Scientist: The target is a YdhG-like domain-containing protein from Actinomycetes.

Target sequence: MEPVTDSVEDHLRTAVRSAEMTVLDGWITAELPGISRVLWRGRMWGGTEQSIIGYGRLRQPRPRGAHEDWFLIGLAEQTKHLSVYINAVEDGAYLLKQRADRLGRVKVGAAALTFTKLENLDQAEFCSLIARAHALTPEVV

Starting minibinder sequence: MSEIEKKAYLREALEILRREGASEEAIRKGEEVYNAPEVTEDSLWEIAEALDDSIIAAELENLFAQIDVDN

This is the structural model for those sequences.
Amino acid sequence: MEPVTDSVEDHLRTAVRSAEMTVLDGWITAELPGISRVLWRGRMWGGTEQSIIGYGRLRQPRPRGAHEDWFLIGLAEQTKHLSVYINAVEDGAYLLKQRADRLGRVKVGAAALTFTKLENLDQAEFCSLIARAHALTPEVV
Amino acid sequence: MSEIEKKAYLREALEILRREGASEEAIRKGEEVYNAPEVTEDSLWEIAEALDDSIIAAELENLFAQIDVDN
Repeated sequence: MEPVTDSVEDHLRTAVRSAEMTVLDGWITAELPGISRVLWRGRMWGGTEQSIIGYGRLRQPRPRGAHEDWFLIGLAEQTKHLSVYINAVEDGAYLLKQRADRLGRVKVGAAALTFTKLENLDQAEFCSLIARAHALTPEVV
Repeated sequence: MSEIEKKAYLREALEILRREGASEEAIRKGEEVYNAPEVTEDSLWEIAEALDDSIIAAELENLFAQIDVDN
């Protein structure tokens, strides 16, 4: 996955779930004033093409000690659901795992929040989560 | 999607987990799901919950989404 120069606005406009993606983009950017926003594209290790809107840039630690460029927040449209990646850590664990019970009818993995409909997501808790992720990473732009 | 097709995706997921140095718990969960008689959405999320690397999590979520495409 790499950042690309393709337009985030064009990506949002052409998404199958454009209305929901646009609302989520608006909620995220409202909590992240001045943060970079760039489209990421590439083949993942399974050979699957993916596009992710990345908010903020950070150096992500990997299990084998290397670091890679990544985003603080990611927004992706998947085939059957929407995904938000939250890469902030608090007290040695992903912030998302600590808040999973508050976010509504969602599924939560390590750093991935997924839901099938926007109304399944608790908006106030989601926006609070994004704001906290920003507060924990003031150096991310 | 047949169980054979689902397990082909899981074999790819296990190769990723092992190659990228995922936790022993995540690899063990992946093996348990691969060997189970049925692959379910909940069993895939058990693997995802055991991860501590967000890049692996994004890759596996994308793979797992393919399992449900044309069910």

Colleague: All structures and binding effects here are computed predictions that would need experiments to confirm.

Scientist: The first round is Glu12→Arg/Glu59→Gln. Binder Glu12, in helix 1, grazes target Gly46. Glu59, in helix 4, rests against target Met44 and Trp45 and hydrogen-bonds to the latter's backbone. Does predicted binding rise?

Colleague: No, it stays about flat, so the starting design remains our baseline. Arg12 brushes target Trp45 and Gly46, while Gln59 keeps only Met44. Their separate effects could be small or could cancel.

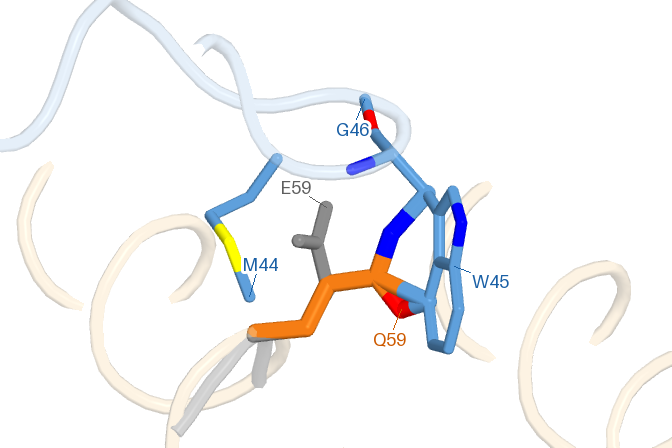
Glu59→Gln beside target Met44, Trp45 and Gly46, with the old side chain gray, the new one orange and target residues blue. These views use one predicted model apiece and draw its polar contacts as dashes; the discussion ignores those that don't recur across predictions.

Scientist: Take Ser54→Ala/Glu61→Pro/Asp68→Phe. In helix 4, Ser54 hydrogen-bonds to target Trp70, Asn87 and Tyr94, and Glu61 to target His81, Ser83 and Tyr85. Loop residue Asp68 has a backbone hydrogen bond with target Lys80. Does this variant retain less affinity?

Colleague: Yes, it is predicted to retain less, and it has no reliable bound position. Lost polar side chains and a proline disturbing the helix are both plausible causes.

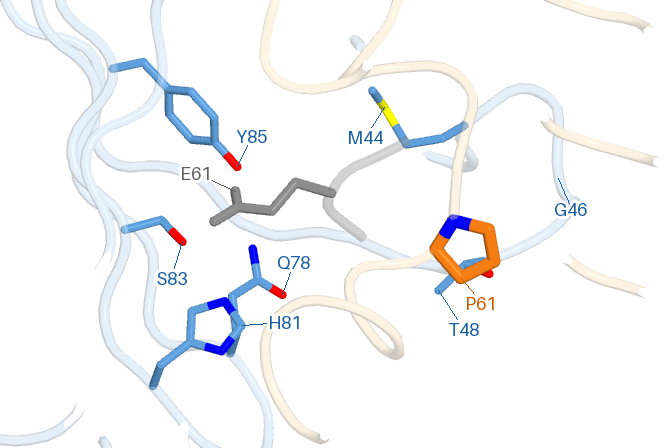
Glu61→Pro overlaid on the baseline pose, near target His81, Ser83 and Tyr85.

Scientist: Ala57 and Ala65, in helix 4, make no lasting target contact. Does Ala57→Glu/Ala65→Asp tighten or loosen the modelled complex?

Colleague: It tightens it greatly and becomes the baseline. Glu57 lies against the target's Gly109 to Ala112 stretch, hydrogen-bonding to the backbone of Ala110, Ala111 and Ala112. Asp65 bonds to the side chain and backbone of target Thr79. Carboxylates accept hydrogen bonds that alanine's methyl cannot, which probably explains their joint gain.

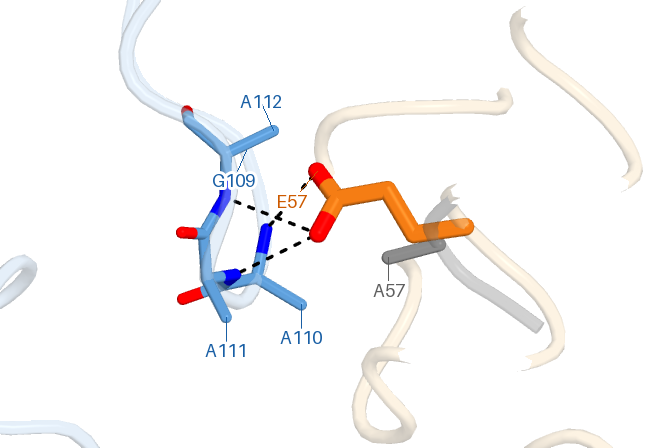
Ala57→Glu beside target Gly109, Ala110, Ala111 and Ala112.

Scientist: Following Glu57→Trp, which replaces that backbone-bonding glutamate, how does the binder compare with the baseline?

Colleague: It is predicted to bind far worse. Trp57 touches only target Ala112, and new contacts elsewhere, including a salt bridge from binder Asp42 to target Lys107, do not compensate. The bulky indole cannot accept the backbone's hydrogen bonds, the likely problem.

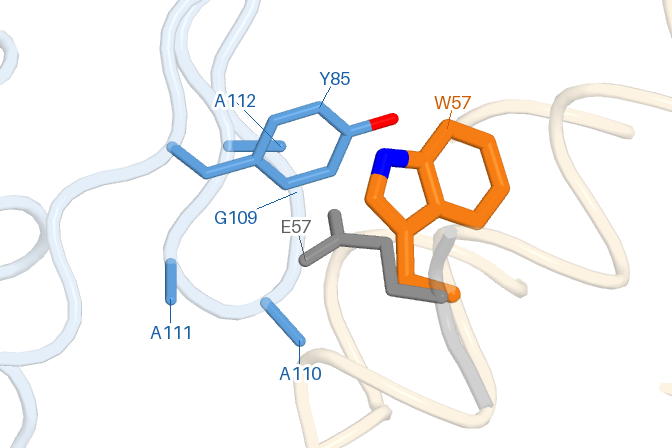
Glu57→Trp beside target Tyr85 and Gly109 to Ala112.

Scientist: Asp53, in the loop before helix 4, sits against target Arg62 and Pro63 and forms a salt bridge with the arginine. Does binding rise after Asp53→Glu?

Colleague: No, predicted binding falls sharply, and the binder's placement becomes uncertain. Since the charge is conserved, the extra methylene probably spoils a close fit.

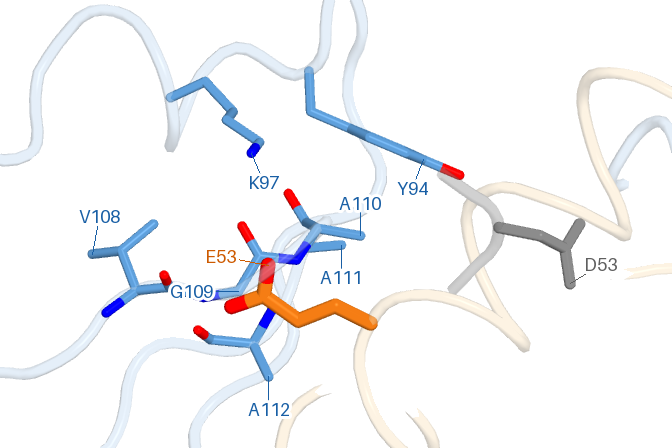
Asp53→Glu overlaid on the baseline pose, with target Tyr94, Lys97 and Val108 to Ala112.

Scientist: Asp70, in the binder's tail, forms a salt bridge with target Lys80. Does the Asp70→Asn variant retain less affinity?

Colleague: No, its expected affinity is about the same, and the baseline stands. Asn70 has no persistent contact, suggesting that the bridge contributes little, as is common at flexible chain ends.

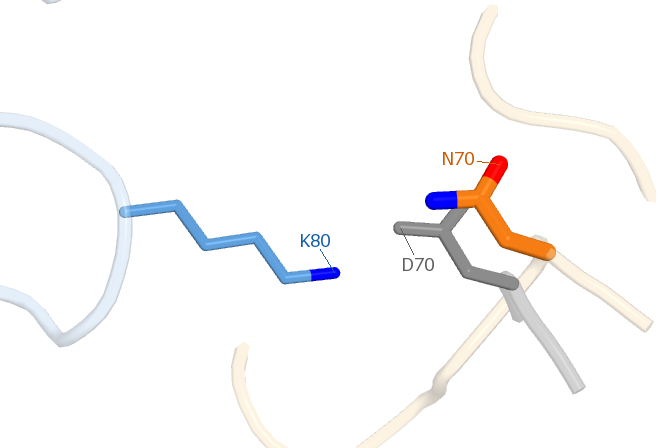
Asp70→Asn with target Lys80.

Scientist: Asn62, in helix 4, contacts target Met44 and Gln50 and bonds to the backbone of target Thr48. Does Asn62→Ser tighten or loosen the complex?

Colleague: Neither; modelled binding is essentially unchanged, and Asn62 stays. Serine keeps only Met44, but binder Ala58 and Gln66 gain hydrogen bonds to target Gln50 and Thr48, respectively. These neighbours may make up for the shorter side chain.

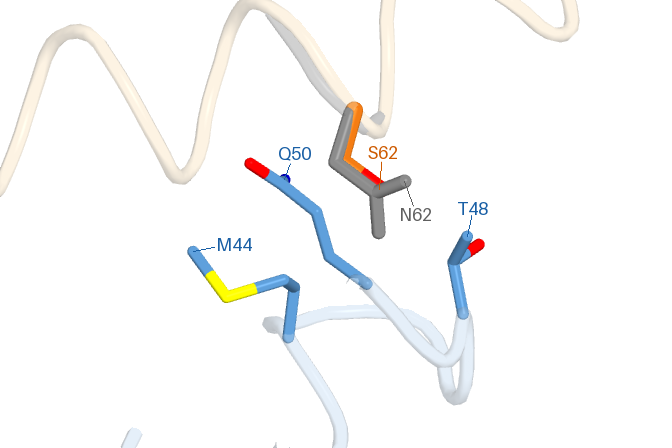
Asn62→Ser beside target Met44, Thr48 and Gln50.

Scientist: Next is Glu12→Arg/Asp52→Ile/Asp65→Ser. In this baseline, Glu12 rests on target Trp45, loop residue Asp52 skims target Tyr94 and Ala110, and Asp65 bonds to target Thr79. How does the variant compare?

Colleague: It binds far worse in the prediction, with no dependable bound arrangement. Serine may not reproduce the Thr79 bonds, or isoleucine may distort the loop, but the effects cannot be separated.

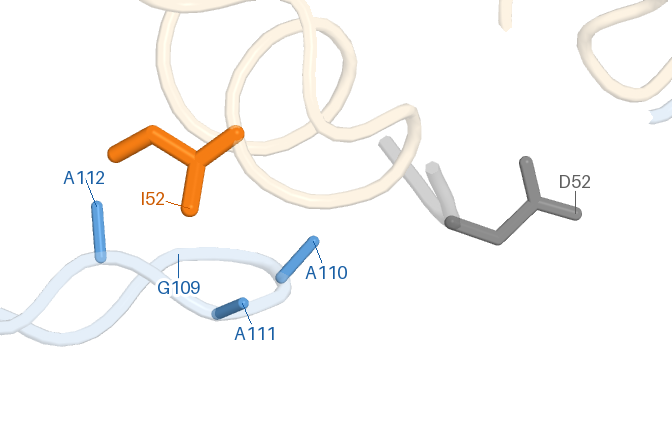
Asp52→Ile overlaid on the baseline pose, near target Gly109 to Ala112.

Scientist: Ile56, in helix 4, only brushes target Arg62. Does binding rise after Ile56→Asp?

Colleague: No, computed binding falls steeply, and no clear docking position emerges. That light contact does not explain the loss. Isoleucine may support the binder's own hydrophobic packing, where a charge would be costly.

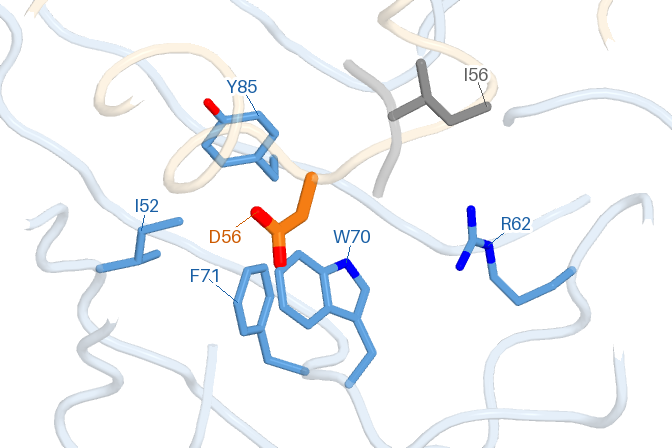
Ile56→Asp overlaid on the baseline pose, with target Arg62, Trp70 and Tyr85.

Scientist: In helix 1, Glu12 lies on target Trp45 and Arg18 grazes target Arg64. Does Glu12→Phe/Arg18→Gln retain less affinity than the baseline?

Colleague: Yes, it is predicted to retain much less. Phe12 still meets target Trp45, while Gln18 has no stable partner. Among other shifts, binder Asp53 loses its packing against target Arg62 and Pro63, so the pair may act indirectly by unsettling that loop contact.

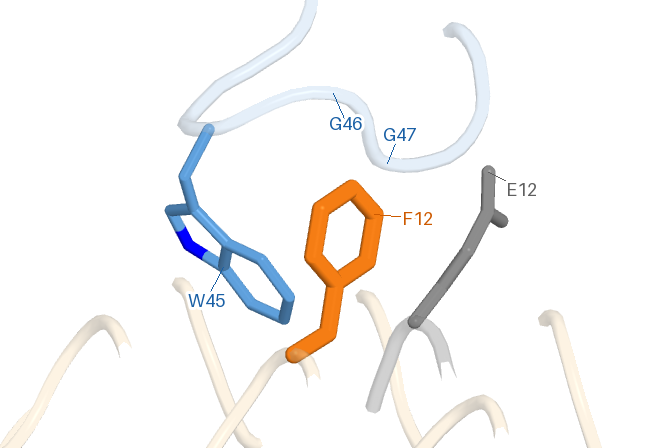
Glu12→Phe beside target Trp45, Gly46 and Gly47.

Scientist: Back to Glu57, which bonds to the target backbone from Ala110 to Ala112. Does Glu57→Gln tighten or loosen the modelled complex?

Colleague: It loosens it. Gln57 still bonds to Ala110 and Ala111 but no longer to Ala112, and binder Ser54 loses its backbone bond with target Tyr94. Alongside the tryptophan result, this suggests that similar shape helps, but a charged acceptor suits these backbone amides best.

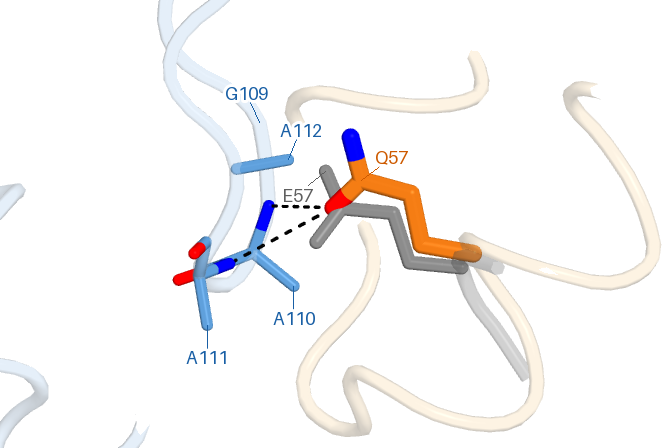
Glu57→Gln beside target Gly109 to Ala112.

Scientist: Glu61 touches target Gln78 and hydrogen-bonds to target His81, Ser83 and Tyr85. Following Glu61→Gln, how does the binder compare?

Colleague: It is predicted to bind better and becomes the baseline. Gln61 keeps the His81 and Ser83 bonds, gives up Gln78 and Tyr85, and bonds to target Thr114. An amide both donates and accepts hydrogen bonds and is easier to bury than a charge, which may suit this patch.

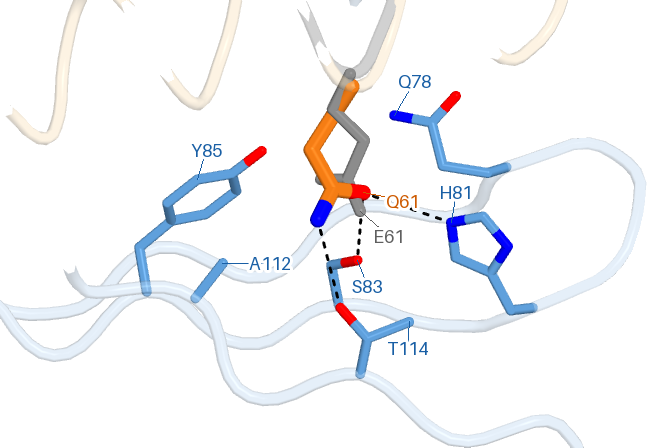
Glu61→Gln beside target His81, Ser83, Tyr85 and Thr114.

Scientist: Asp53 still pairs with target Arg62 and lies against Pro63. Does binding rise after Asp53→Met?

Colleague: No, predicted binding drops heavily, leaving the bound geometry unresolved. Methionine is longer and uncharged, so it probably sacrifices both the fit and the salt bridge.

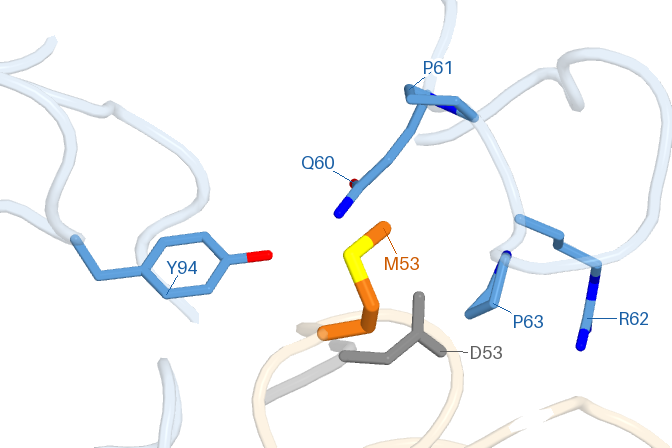
Asp53→Met with target Gln60 to Pro63 and Tyr94.

Scientist: Consider Glu12→Arg/Arg18→Lys/Ala48→Leu. The existing contacts are light: Glu12 with target Gly46 and Gly47, Arg18 with target Arg64, and Ala48, in helix 3, with target Gly109 and Ala110. Does this variant retain less affinity?

Colleague: No, it holds more in the prediction, and all three replacements enter the baseline. Arg12 hydrogen-bonds to the backbone of Gly46, Lys18 has no settled contact, and Leu48 skims the same residues as alanine. Binder Glu59 also gains a bond to target Gln50. The new bonds may help, but Arg12 also appears in combinations that bring no gain, so it cannot take sole credit.

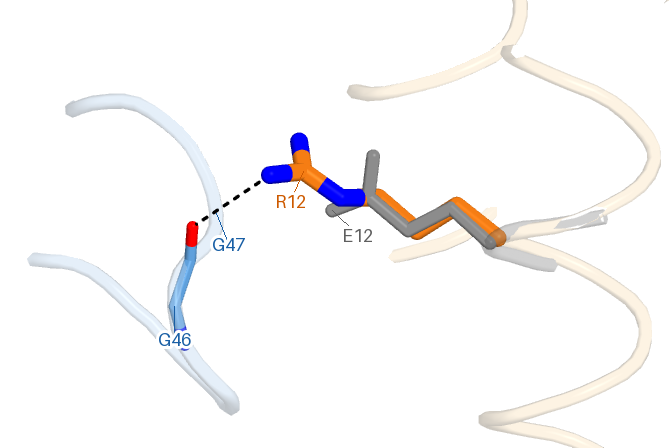
Glu12→Arg beside target Gly46 and Gly47.

Scientist: Ser54, at the start of helix 4, hydrogen-bonds to target Trp70 and Asn87. Does Ser54→Tyr tighten or loosen the modelled complex?

Colleague: It loosens it greatly, and the binder cannot be placed reliably. Tyrosine keeps a hydroxyl, but its ring probably crowds the site and carries that group beyond serine's partners.

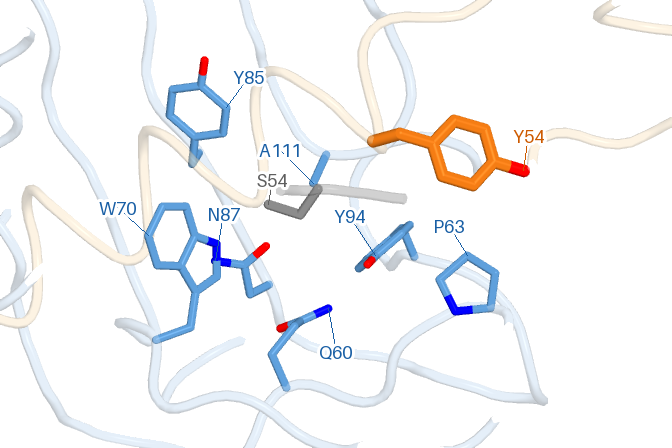
Ser54→Tyr overlaid on the baseline pose, near target Trp70, Asn87 and Tyr94.

Scientist: Arg19, in helix 1, has a backbone hydrogen bond with target Arg64, and Asp53 bridges to target Arg62. How does Arg19→Ile/Asp53→Arg compare with the baseline?

Colleague: It is expected to bind far worse, with no trustworthy structure for the complex. Arg53 would bring a positive charge toward target Arg62, making repulsion likely, though Ile19 may also contribute.

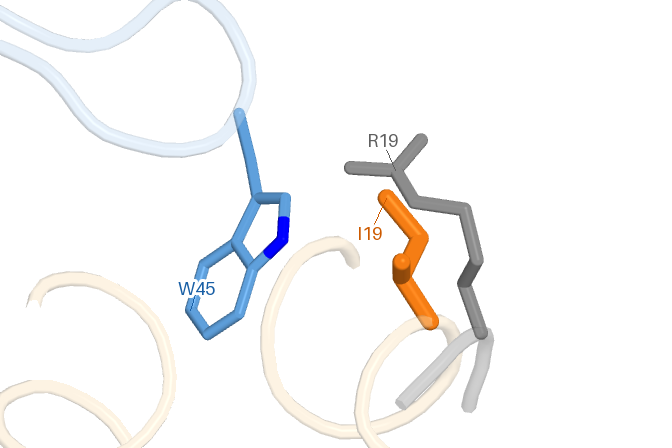
Arg19→Ile overlaid on the baseline pose, with target Trp45.

Scientist: Does binding rise after Asp53→Leu alone, at that same contact with target Arg62 and Pro63?

Colleague: No, computed binding falls a long way. Leu53 keeps Pro63 but loses Arg62. Binder Ser54 trades its bond to target Trp70 for bonds to Gln60 and Tyr94, and binder Arg12 releases target Gly46. Leucine branches like aspartate, so the missing carboxylate is the likely cause.

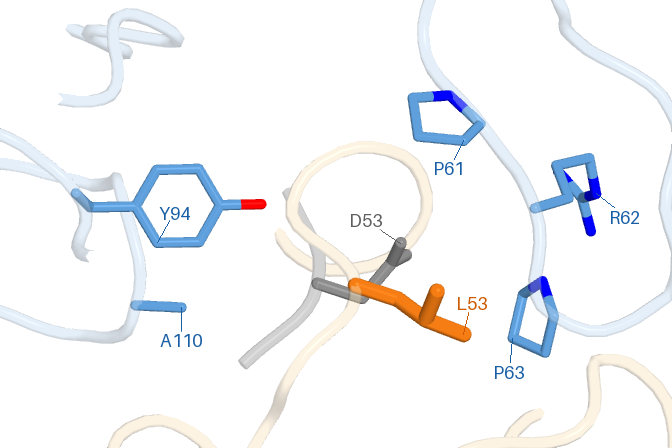
Asp53→Leu with target Arg62, Pro63 and Tyr94.

Scientist: Which design ranks best overall?

Colleague: The one carrying Glu12→Arg/Arg18→Lys/Ala48→Leu/Ala57→Glu/Glu61→Gln/Ala65→Asp. It is predicted to bind far better than the start, with a confidently modelled interface.

Final sequence: MSEIEKKAYLRRALEILKREGASEEAIRKGEEVYNAPEVTEDSLWEILEALDDSIIEAELQNLFDQIDVDN

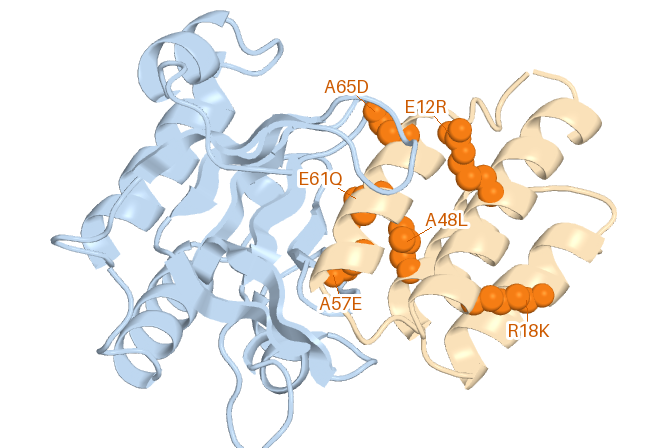
The final complex, with the target pale blue, the binder pale orange and side chains that differ from the start as orange spheres.

Scientist: What does this target want from a binder?

Colleague: The predictions favor closely fitted polar groups along binder helix 4 and the loop before it. Position 53 needs a short acid, aspartate, against target Arg62, and position 57 a glutamate facing the target backbone at Ala110 to Ala112. Position 61 prefers neutral glutamine near target Ser83 and Thr114, and position 54 a small serine for target Trp70 and Asn87. Asp65 against target Thr79 and Arg12 against target Gly46 also look useful, though their evidence comes only from combined replacements.

Around these, the best model places binder Ile16, Ile55 and Ile56 against target Trp45, and binder Ala58 against target Trp70 and Tyr85. Binder positions 62 and 70 tolerate the modest polar replacements tried. The predictions argue against lengthening or neutralizing Asp53, removing the charge at 57, putting large rings at 54 or 57, and placing an acid at 56.